The target was a DUF5655 domain-containing protein from Bacillota.

Target sequence: MSERDNKLNIIEQFKILIKSIDKYDRHYYYLDLKNKKKPALIVMQLSHTGNGYINGSYVNTSAYKTTKAGDINIKNLTDAEIIQLIDEAIHNLT

Starting minibinder sequence: MSKFLQKLVQQLYDAVVAGDERAMTSLIDDMKDVAEPPDRAFVERLQRLLDAGDFREMERVLREQLEEIRAENN

Computed backbone of the complex, before any changes:
Amino acid sequence: MSERDNKLNIIEQFKILIKSIDKYDRHYYYLDLKNKKKPALIVMQLSHTGNGYINGSYVNTSAYKTTKAGDINIKNLTDAEIIQLIDEAIHNLT
Amino acid sequence: MSKFLQKLVQQLYDAVVAGDERAMTSLIDDMKDVAEPPDRAFVERLQRLLDAGDFREMERVLREQLEEIRAENN
């Protein structure tokens, strides 16, 4: 099972998230927001290598390295860290 | 340069033309993970250009590399 497949399995346990796949087979996960037309992008650009990014706008990033856009790369995070960050993002938005 | 890295070079060029900086970040991270030793300097140069926001130079460098890839594959 690939590093990406493990991450897909973890993220897809969050049934509230809506999955999208782009033309480069990169995976995205959105949260529909009550009273808003645009969903919140929670996880983005999850590729074959296991690189993928949690949107730093929705979580406390002070304990993590961030990209120039302020996002957290999940490739080397533990399963527990990925779960905690997604849960935090959902909690902050709901 | 491996066939997989060649595909990433094309995708990065497309992201630069589109102005999609999050895609550029993702693609360069992927390139770092898959690049063999001879190609690592090239990928590190792309990272420096992204950090500097020099998208014109990124586009130029990528266009030249794609021309070389096309020439090698024909």
């Amino acid at each position: 099972m690939s590093e990406r497949d493990n991450k897909l399995n973890i993220i897809e346990q969050f049934k509230i998230l809506i999955k999208s796949i782009d033309k480069y087979d990169r995976h995205y996960y959105y949260l529909d927001l009550k009273n808003k037309k645009k969903p919140a992008l929670i996880v983005m650009q999850l590729s074959h290598t296991g690189n993928g990014y949690i949107n730093g706008s929705y979580v406390n990033t002070s304990a993590y390295k961030t990209t120039k856009a302020g996002d957290i790369n999940i490739k080397n995070l533990t399963d527990a860290e990925i779960i905690q960050l997604i849960d935090e993002a959902i909690h902050n938005l709901t | 340069m491996s066939k997989f890295l060649q595909k990433l070079v094309q995708q990065l060029y497309d992201a630069v033309v589109a102005g999609d900086e999050r895609a550029m970040t993702s693609l360069i991270d992927d390139m770092k993970d898959v690049a063999e030793p001879p190609d690592r300097a090239f990928v590190e140069r792309l990272q420096r250009l992204l950090d500097a926001g020099d998208f014109r130079e990124m586009e130029r460098v990528l266009r030249e590399q794609l021309e070389e890839i096309r020439a090698e594959n024909n």

Every structure and every effect on binding described here was computed, not measured.

The starting design served as the baseline for the first mutant, R22→G in helix 2 of the binder, which was predicted to diminish binding severely. The arginine had rested against target M44 and formed a salt bridge with target D71. With glycine there, the binder could not be placed reliably on the target. Glycine has no side chain to supply either contact and also tends to loosen helices, so both effects may have contributed.

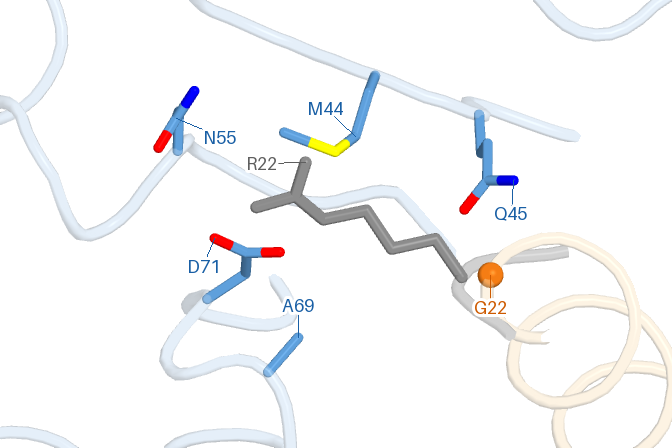
Binder R22→G, with the old side chain in gray, the new residue in orange, and target M44, Q45, N55, A69 and D71 in blue. Dashes in these pictures mark polar contacts in a single prediction; the discussion ignores those that don't recur across predictions.

Predicted affinity decreased with S26→R, one turn further along the same helix. The binder's serine had made a hydrogen bond to target R26 and sat against target Q45 and Y53, whereas the mutant had no dependable bound arrangement. A plausible reason was that the mutation brought a positive charge close to the target's own arginine.

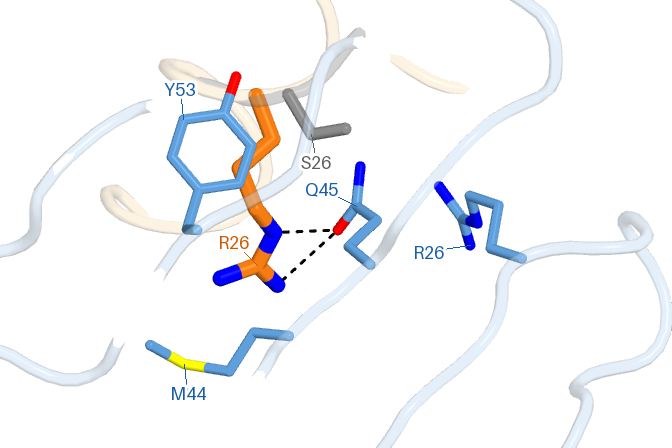
Binder S26→R beside target R26, M44, Q45 and Y53.

D30→S, also in helix 2, was strongly disfavored by the calculation. The aspartate had been the center of a polar network, with a salt bridge to target R26, hydrogen bonds to target S47, T49 and N51, and close contact with T49. How the serine mutant would dock remained uncertain. A carboxylate can accept hydrogen bonds from several directions while pairing with a positive charge, and a short, neutral hydroxyl probably could not do the same work.

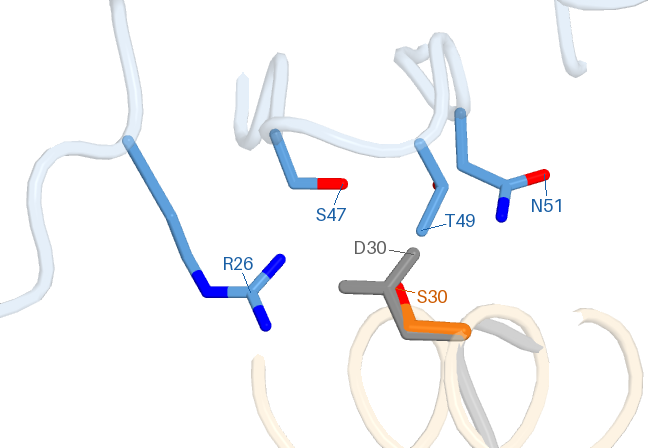
Binder D30→S overlaid on the baseline pose, with target R26, S47, T49 and N51.

In helix 1, Q11→L was predicted to diminish binding. The glutamine had lain against the ring of target Y24. Leucine is often a reasonable partner for an aromatic ring, yet this mutant gave no trustworthy model of the complex. The glutamine's polar amide may have suited this spot, close to target R26, better than a purely hydrocarbon tip.

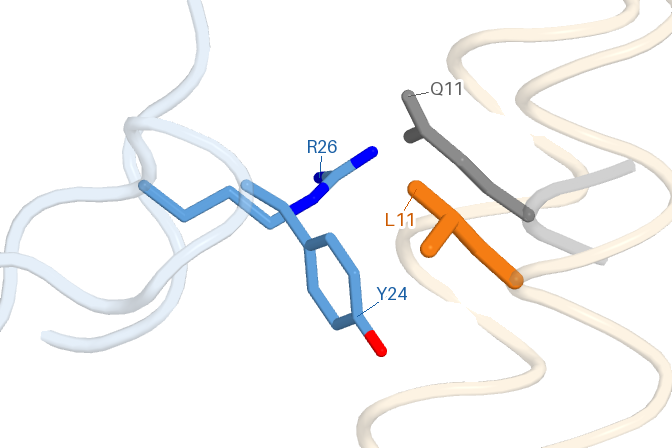
Binder Q11→L near target Y24 and R26.

The next mutant, D33→H in helix 2, showed a large decrease in predicted affinity. In the baseline, the aspartate hydrogen-bonded to target N51 and paired with the positive charge of target K75. With histidine, the binder's position became ill defined. Histidine is bulkier and mostly uncharged at neutral pH, so it likely gave up the salt bridge and fitted the hydrogen bond poorly.

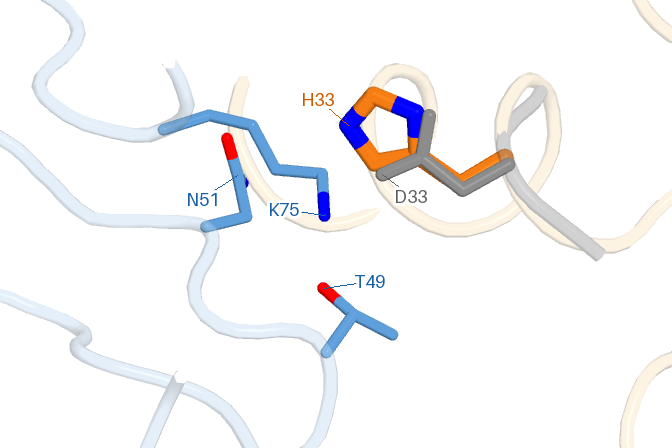
Binder D33→H with target T49, N51 and K75.

Binder position 30 was changed again with D30→F, and predicted affinity fell sharply. No convincing complex emerged. The phenyl ring offered neither a charge for target R26 nor hydrogen-bonding groups for target S47, T49 and N51. Since a small polar residue and a large nonpolar one had both fared badly, the site appeared to depend on the aspartate's particular chemistry.

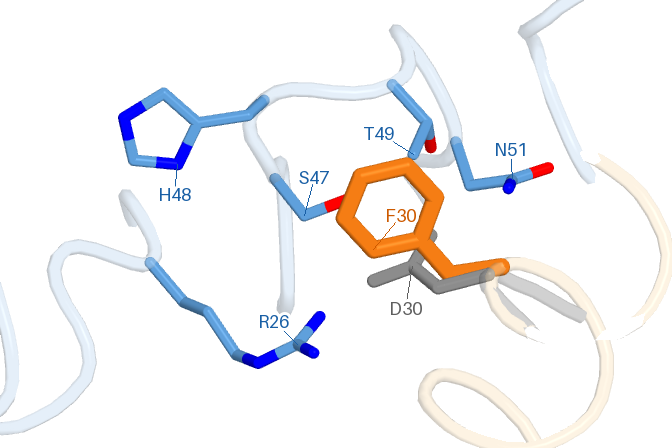
Binder D30→F superimposed on the baseline pose, with target R26, S47, H48, T49 and N51.

The calculation heavily disfavored R22→E, a charge reversal in helix 2. It removed the arginine that had leaned on target M44 and paired with target D71, and it left the binding mode unresolved. Glutamate is comfortable in a helix, so this result pointed more directly than glycine had to the side chain's role at the interface: attraction to D71 had probably turned into repulsion.

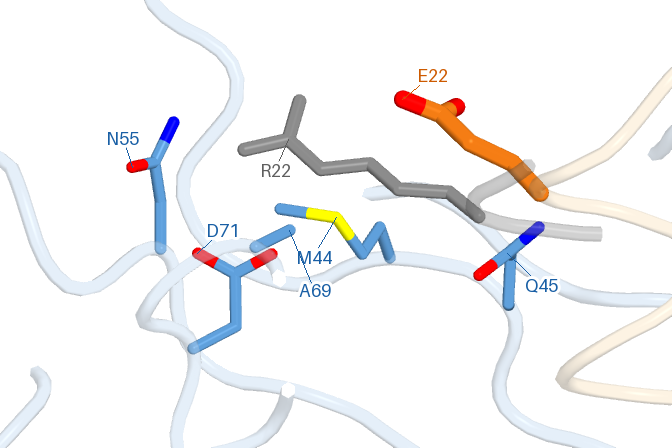
Binder R22→E among target M44, Q45, N55, A69 and D71.

S26→F left predicted affinity essentially unchanged, and the mutation was not kept. The phenylalanine lost the serine's hydrogen bond to target R26, but stayed against target Q45 and Y53 and reached target M44. Nearby, binder R22 gained a hydrogen bond to target N55. Gains and losses may have canceled. The position evidently had room for a large neutral side chain, which suggested that size alone had not been arginine's problem there.

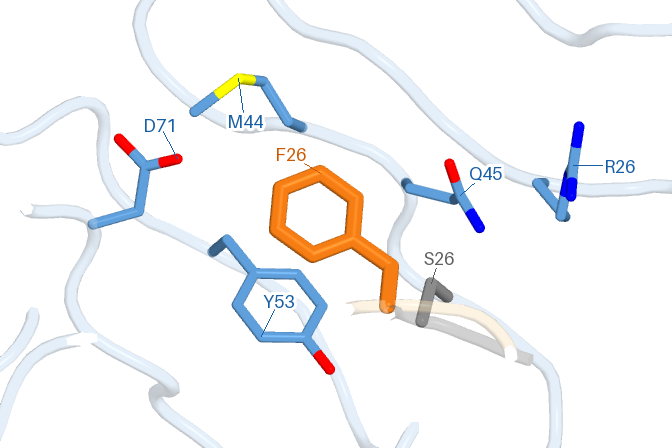
Binder S26→F with target R26, M44, Q45, Y53 and D71.

Near the start of helix 2, E21→Q was disfavored by the calculation. The glutamate had formed a salt bridge with target K68, while the glutamine made no lasting contact with the target. Because the two side chains are almost the same size and shape, the missing negative charge was the likeliest cause.

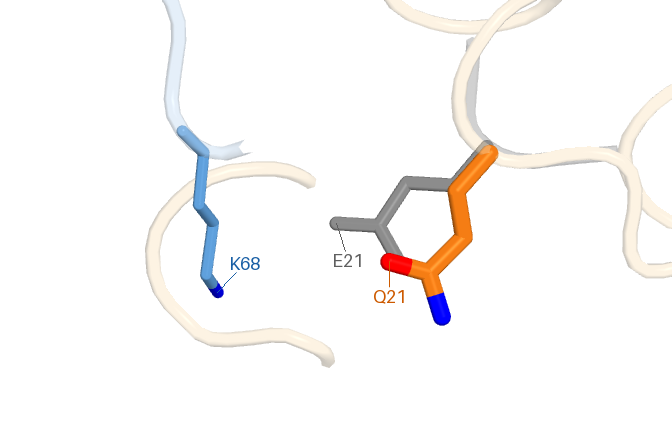
Binder E21→Q and target K68.

At the same position, E21→W was predicted to diminish binding. The tryptophan settled against target K68 and A69, but it could not form the salt bridge, and the hydrogen bond between binder D14 and target Y24 disappeared as well. The added ring surface apparently did not repay those polar losses. A mutation can alter contacts well away from its own site, so the whole interface deserves inspection.

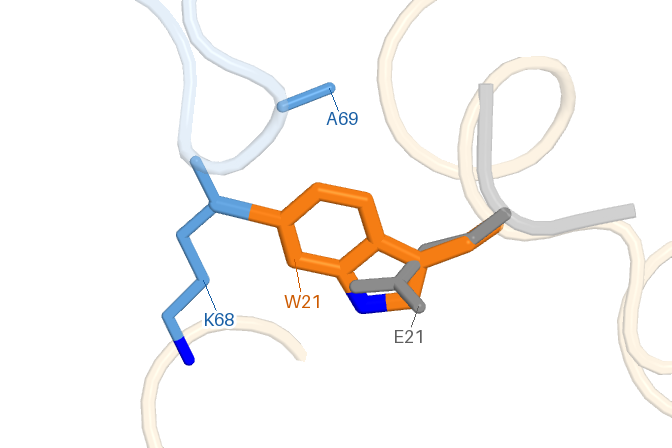
Binder E21→W next to target K68 and A69.

F4→M, early in helix 1, was predicted to boost binding. The phenylalanine had made no consistent contact with the target, whereas the methionine lay against target H48. Methionine is unbranched and flexible, and its sulfur interacts well with aromatic rings, so it may have reached a surface that the rigid phenyl group could not. This mutant replaced the starting design as the baseline.

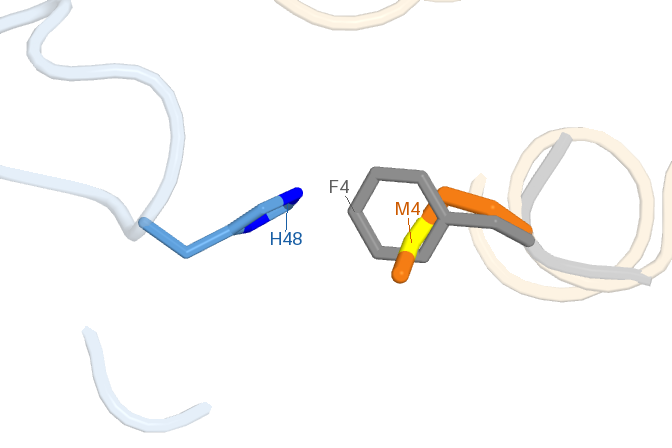
Binder F4→M and target H48.

On that background, D51→N in helix 3 made no appreciable difference to predicted affinity. Both the binder's aspartate and the asparagine that replaced it only grazed target K68. In contrast to binder E21, this acid had not formed a salt bridge with the lysine, which may be why its charge was dispensable. The baseline retained D51.

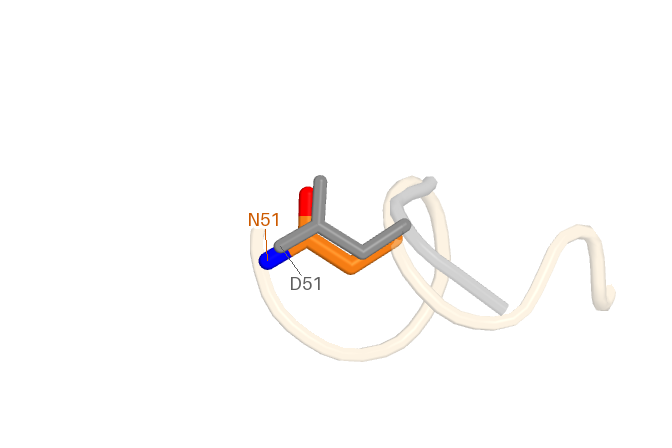
Binder D51→N, with no target residue close enough to be drawn.

A decrease in predicted affinity followed D29→G in helix 2. The aspartate had hydrogen-bonded to target Y53 and N73, and the glycine was left with only a glancing contact to target N51. Losing those hydrogen bonds was the simplest explanation, although extra backbone flexibility in the middle of the helix could have added to the cost.

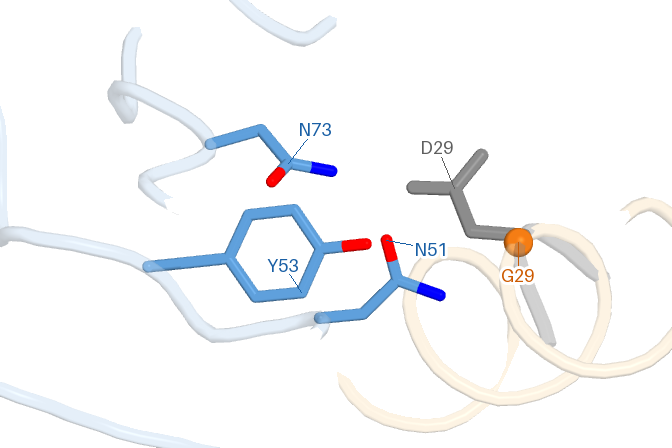
Binder D29→G near target N51, Y53 and N73.

R22→E was then tested in the baseline carrying M4, where it was predicted to diminish binding greatly. As before, replacing the arginine removed its contact with target M44 and its salt bridge to target D71, and no reliable docking resulted. The methionine in helix 1 seemed unable to compensate for an acid facing another acid.

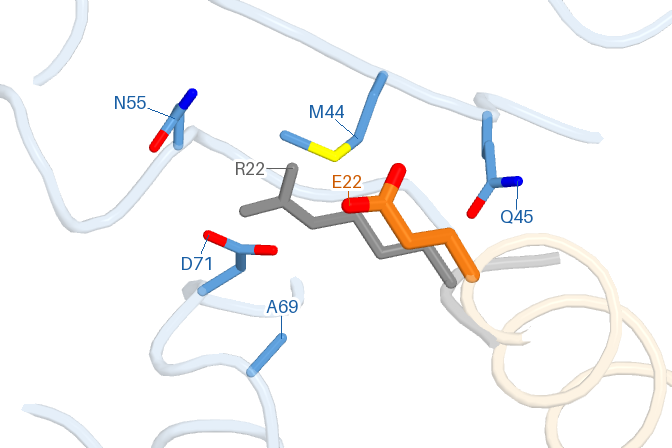
Binder R22→E with target M44, Q45, N55, A69 and D71.

The calculation favored S26→A in helix 2. The alanine preserved the contacts with target Q45 and Y53 and gave up the hydrogen bond to target R26, so no new contact accounted for the gain. Alanine supports a helix better than serine, and a hydroxyl at an interface must shed water, a cost that its hydrogen bond does not always recover. Either effect could have helped. The mutation joined F4→M in the baseline.

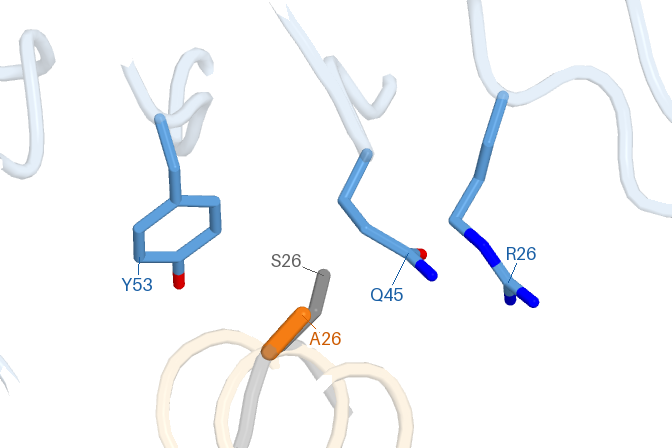
Binder S26→A beside target R26, Q45 and Y53.

With L50→F in helix 3, predicted affinity increased. The leucine had merely brushed target K68, but the phenylalanine pressed against it, and a backbone hydrogen bond linked the two residues. Meanwhile, binder E21 lost its salt bridge to that lysine. Lysine has a long hydrocarbon stem that can lie along an aromatic ring, and this new way of holding K68 apparently outweighed the lost charge pair. L50→F was carried forward too.

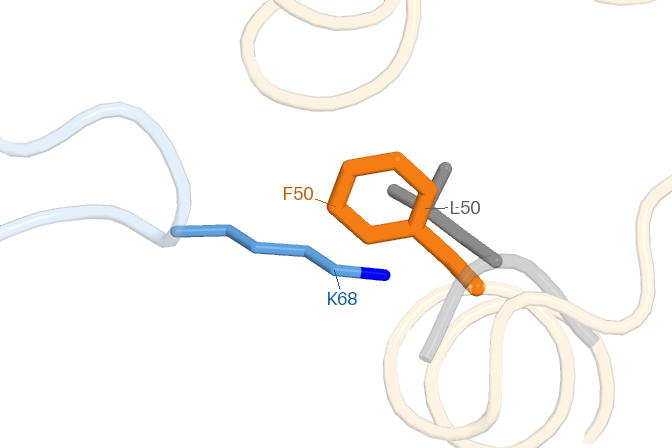
Binder L50→F and target K68.

D30→Q, made in helix 2 of the updated baseline, brought a steep decrease in predicted affinity. The aspartate there had still hydrogen-bonded to target S47, T49 and N51 while fitting closely against T49, and the mutant could not be positioned with any certainty. Glutamine can form hydrogen bonds, but it is longer and neutral, and it replaces one acceptor oxygen with a donor group. Polarity alone therefore seemed insufficient for this target loop.

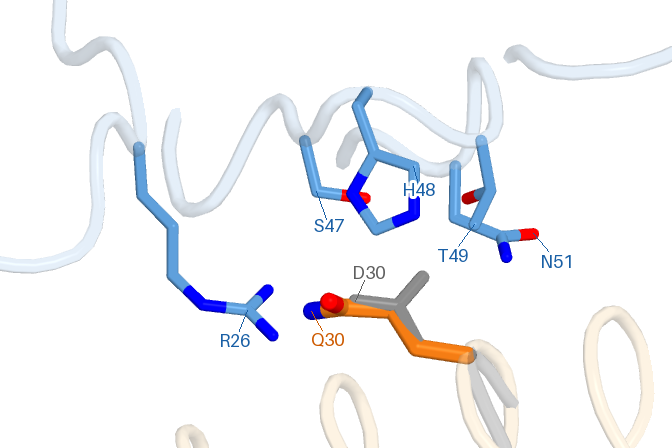
Binder D30→Q overlaid on the baseline pose, with target R26, S47, H48, T49 and N51.

The helix 2 mutant R22→H was strongly disfavored by the calculation. In the baseline, the arginine lay along target M44 and A69 and formed its salt bridge with target D71. The histidine only skimmed those residues and target Q45, and the salt bridge was gone. It was probably too short and too weakly basic to stand in for arginine, which supplied reach and charge together.

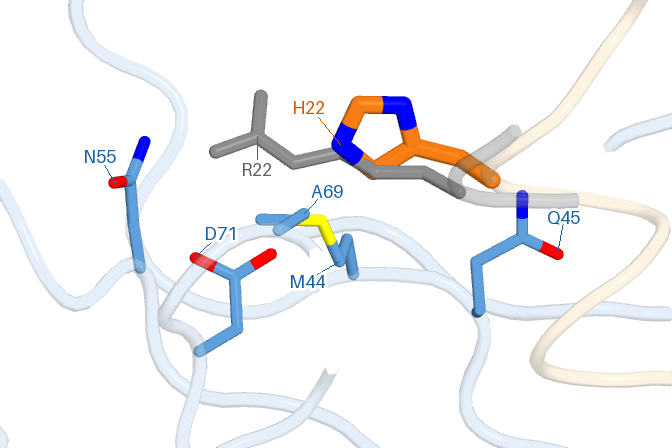
Binder R22→H among target M44, Q45, N55, A69 and D71.

L27→V, in the middle of helix 2, was predicted to boost binding and was adopted. In this baseline the leucine had only marginal contact with target R26, and the same was true of the valine. The contacts thus did not explain the gain. A subtle change in how the binder's helices fitted together was possible, but remained a guess.

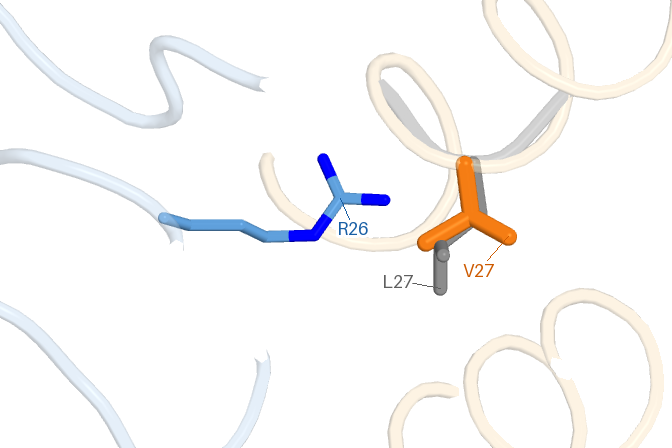
Binder L27→V and target R26.

The best design overall combined F4→M, S26→A, L27→V and L50→F, and its predicted affinity was far higher than that of the starting design. Its interface was modeled with confidence.

Final minibinder sequence: MSKMLQKLVQQLYDAVVAGDERAMTAVIDDMKDVAEPPDRAFVERLQRLFDAGDFREMERVLREQLEEIRAENN

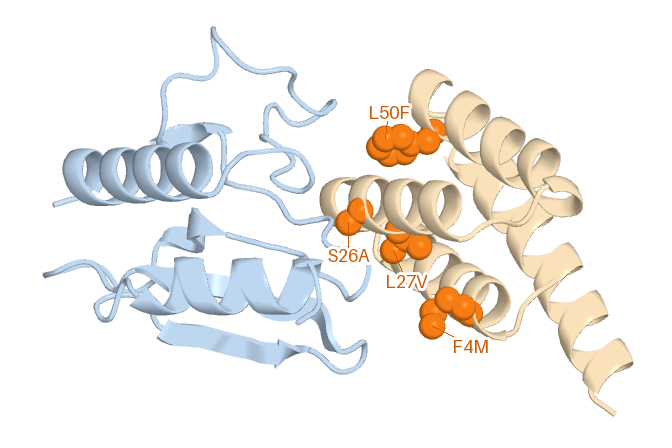
The whole final complex, with the target in pale blue, the binder in pale orange, and the side chains that differ from the start as orange spheres.

Taken together, the predictions favored a binder whose helix 2 presented precisely matched charges to a target surface made mostly of loops. Binder R22, D30 and D33 were the most sensitive positions tested. Position 22 called for a long, positive side chain that could lie on target M44 and A69 and pair with target D71. Position 30 called for aspartate, which in the final model engaged target R26, S47, T49 and N51. At position 33, aspartate linked target N51 and K75 and was much preferred to histidine, the only alternative tried. Binder D29 supported this group with a hydrogen bond to target Y53, and binder T25, which was never varied, rested on target T67.

Around that polar center, the calculation favored well-placed nonpolar residues in the binder: methionine at 4 against target H48, alanine at 26 against target Q45 and Y53, and phenylalanine at 50 against target K68. It also favored valine at 27, for reasons that stayed unclear. In helix 1, glutamine was preferred to leucine at 11, where it ended up touching target Y24 and hydrogen-bonding to target R26, while binder D14 also held Y24. Glutamate was the best residue tried at binder position 21, although that comparison was made while it still paired with target K68.

The changes to avoid, according to the predictions, were removing or reversing the charges on helix 2, putting glycine in place of its contacting side chains, and placing an arginine at binder position 26, next to the target's own R26. Aromatic bulk helped where it turned a marginal contact into a close one, but it was disfavored wherever it replaced a charged side chain that already had a partner on the target.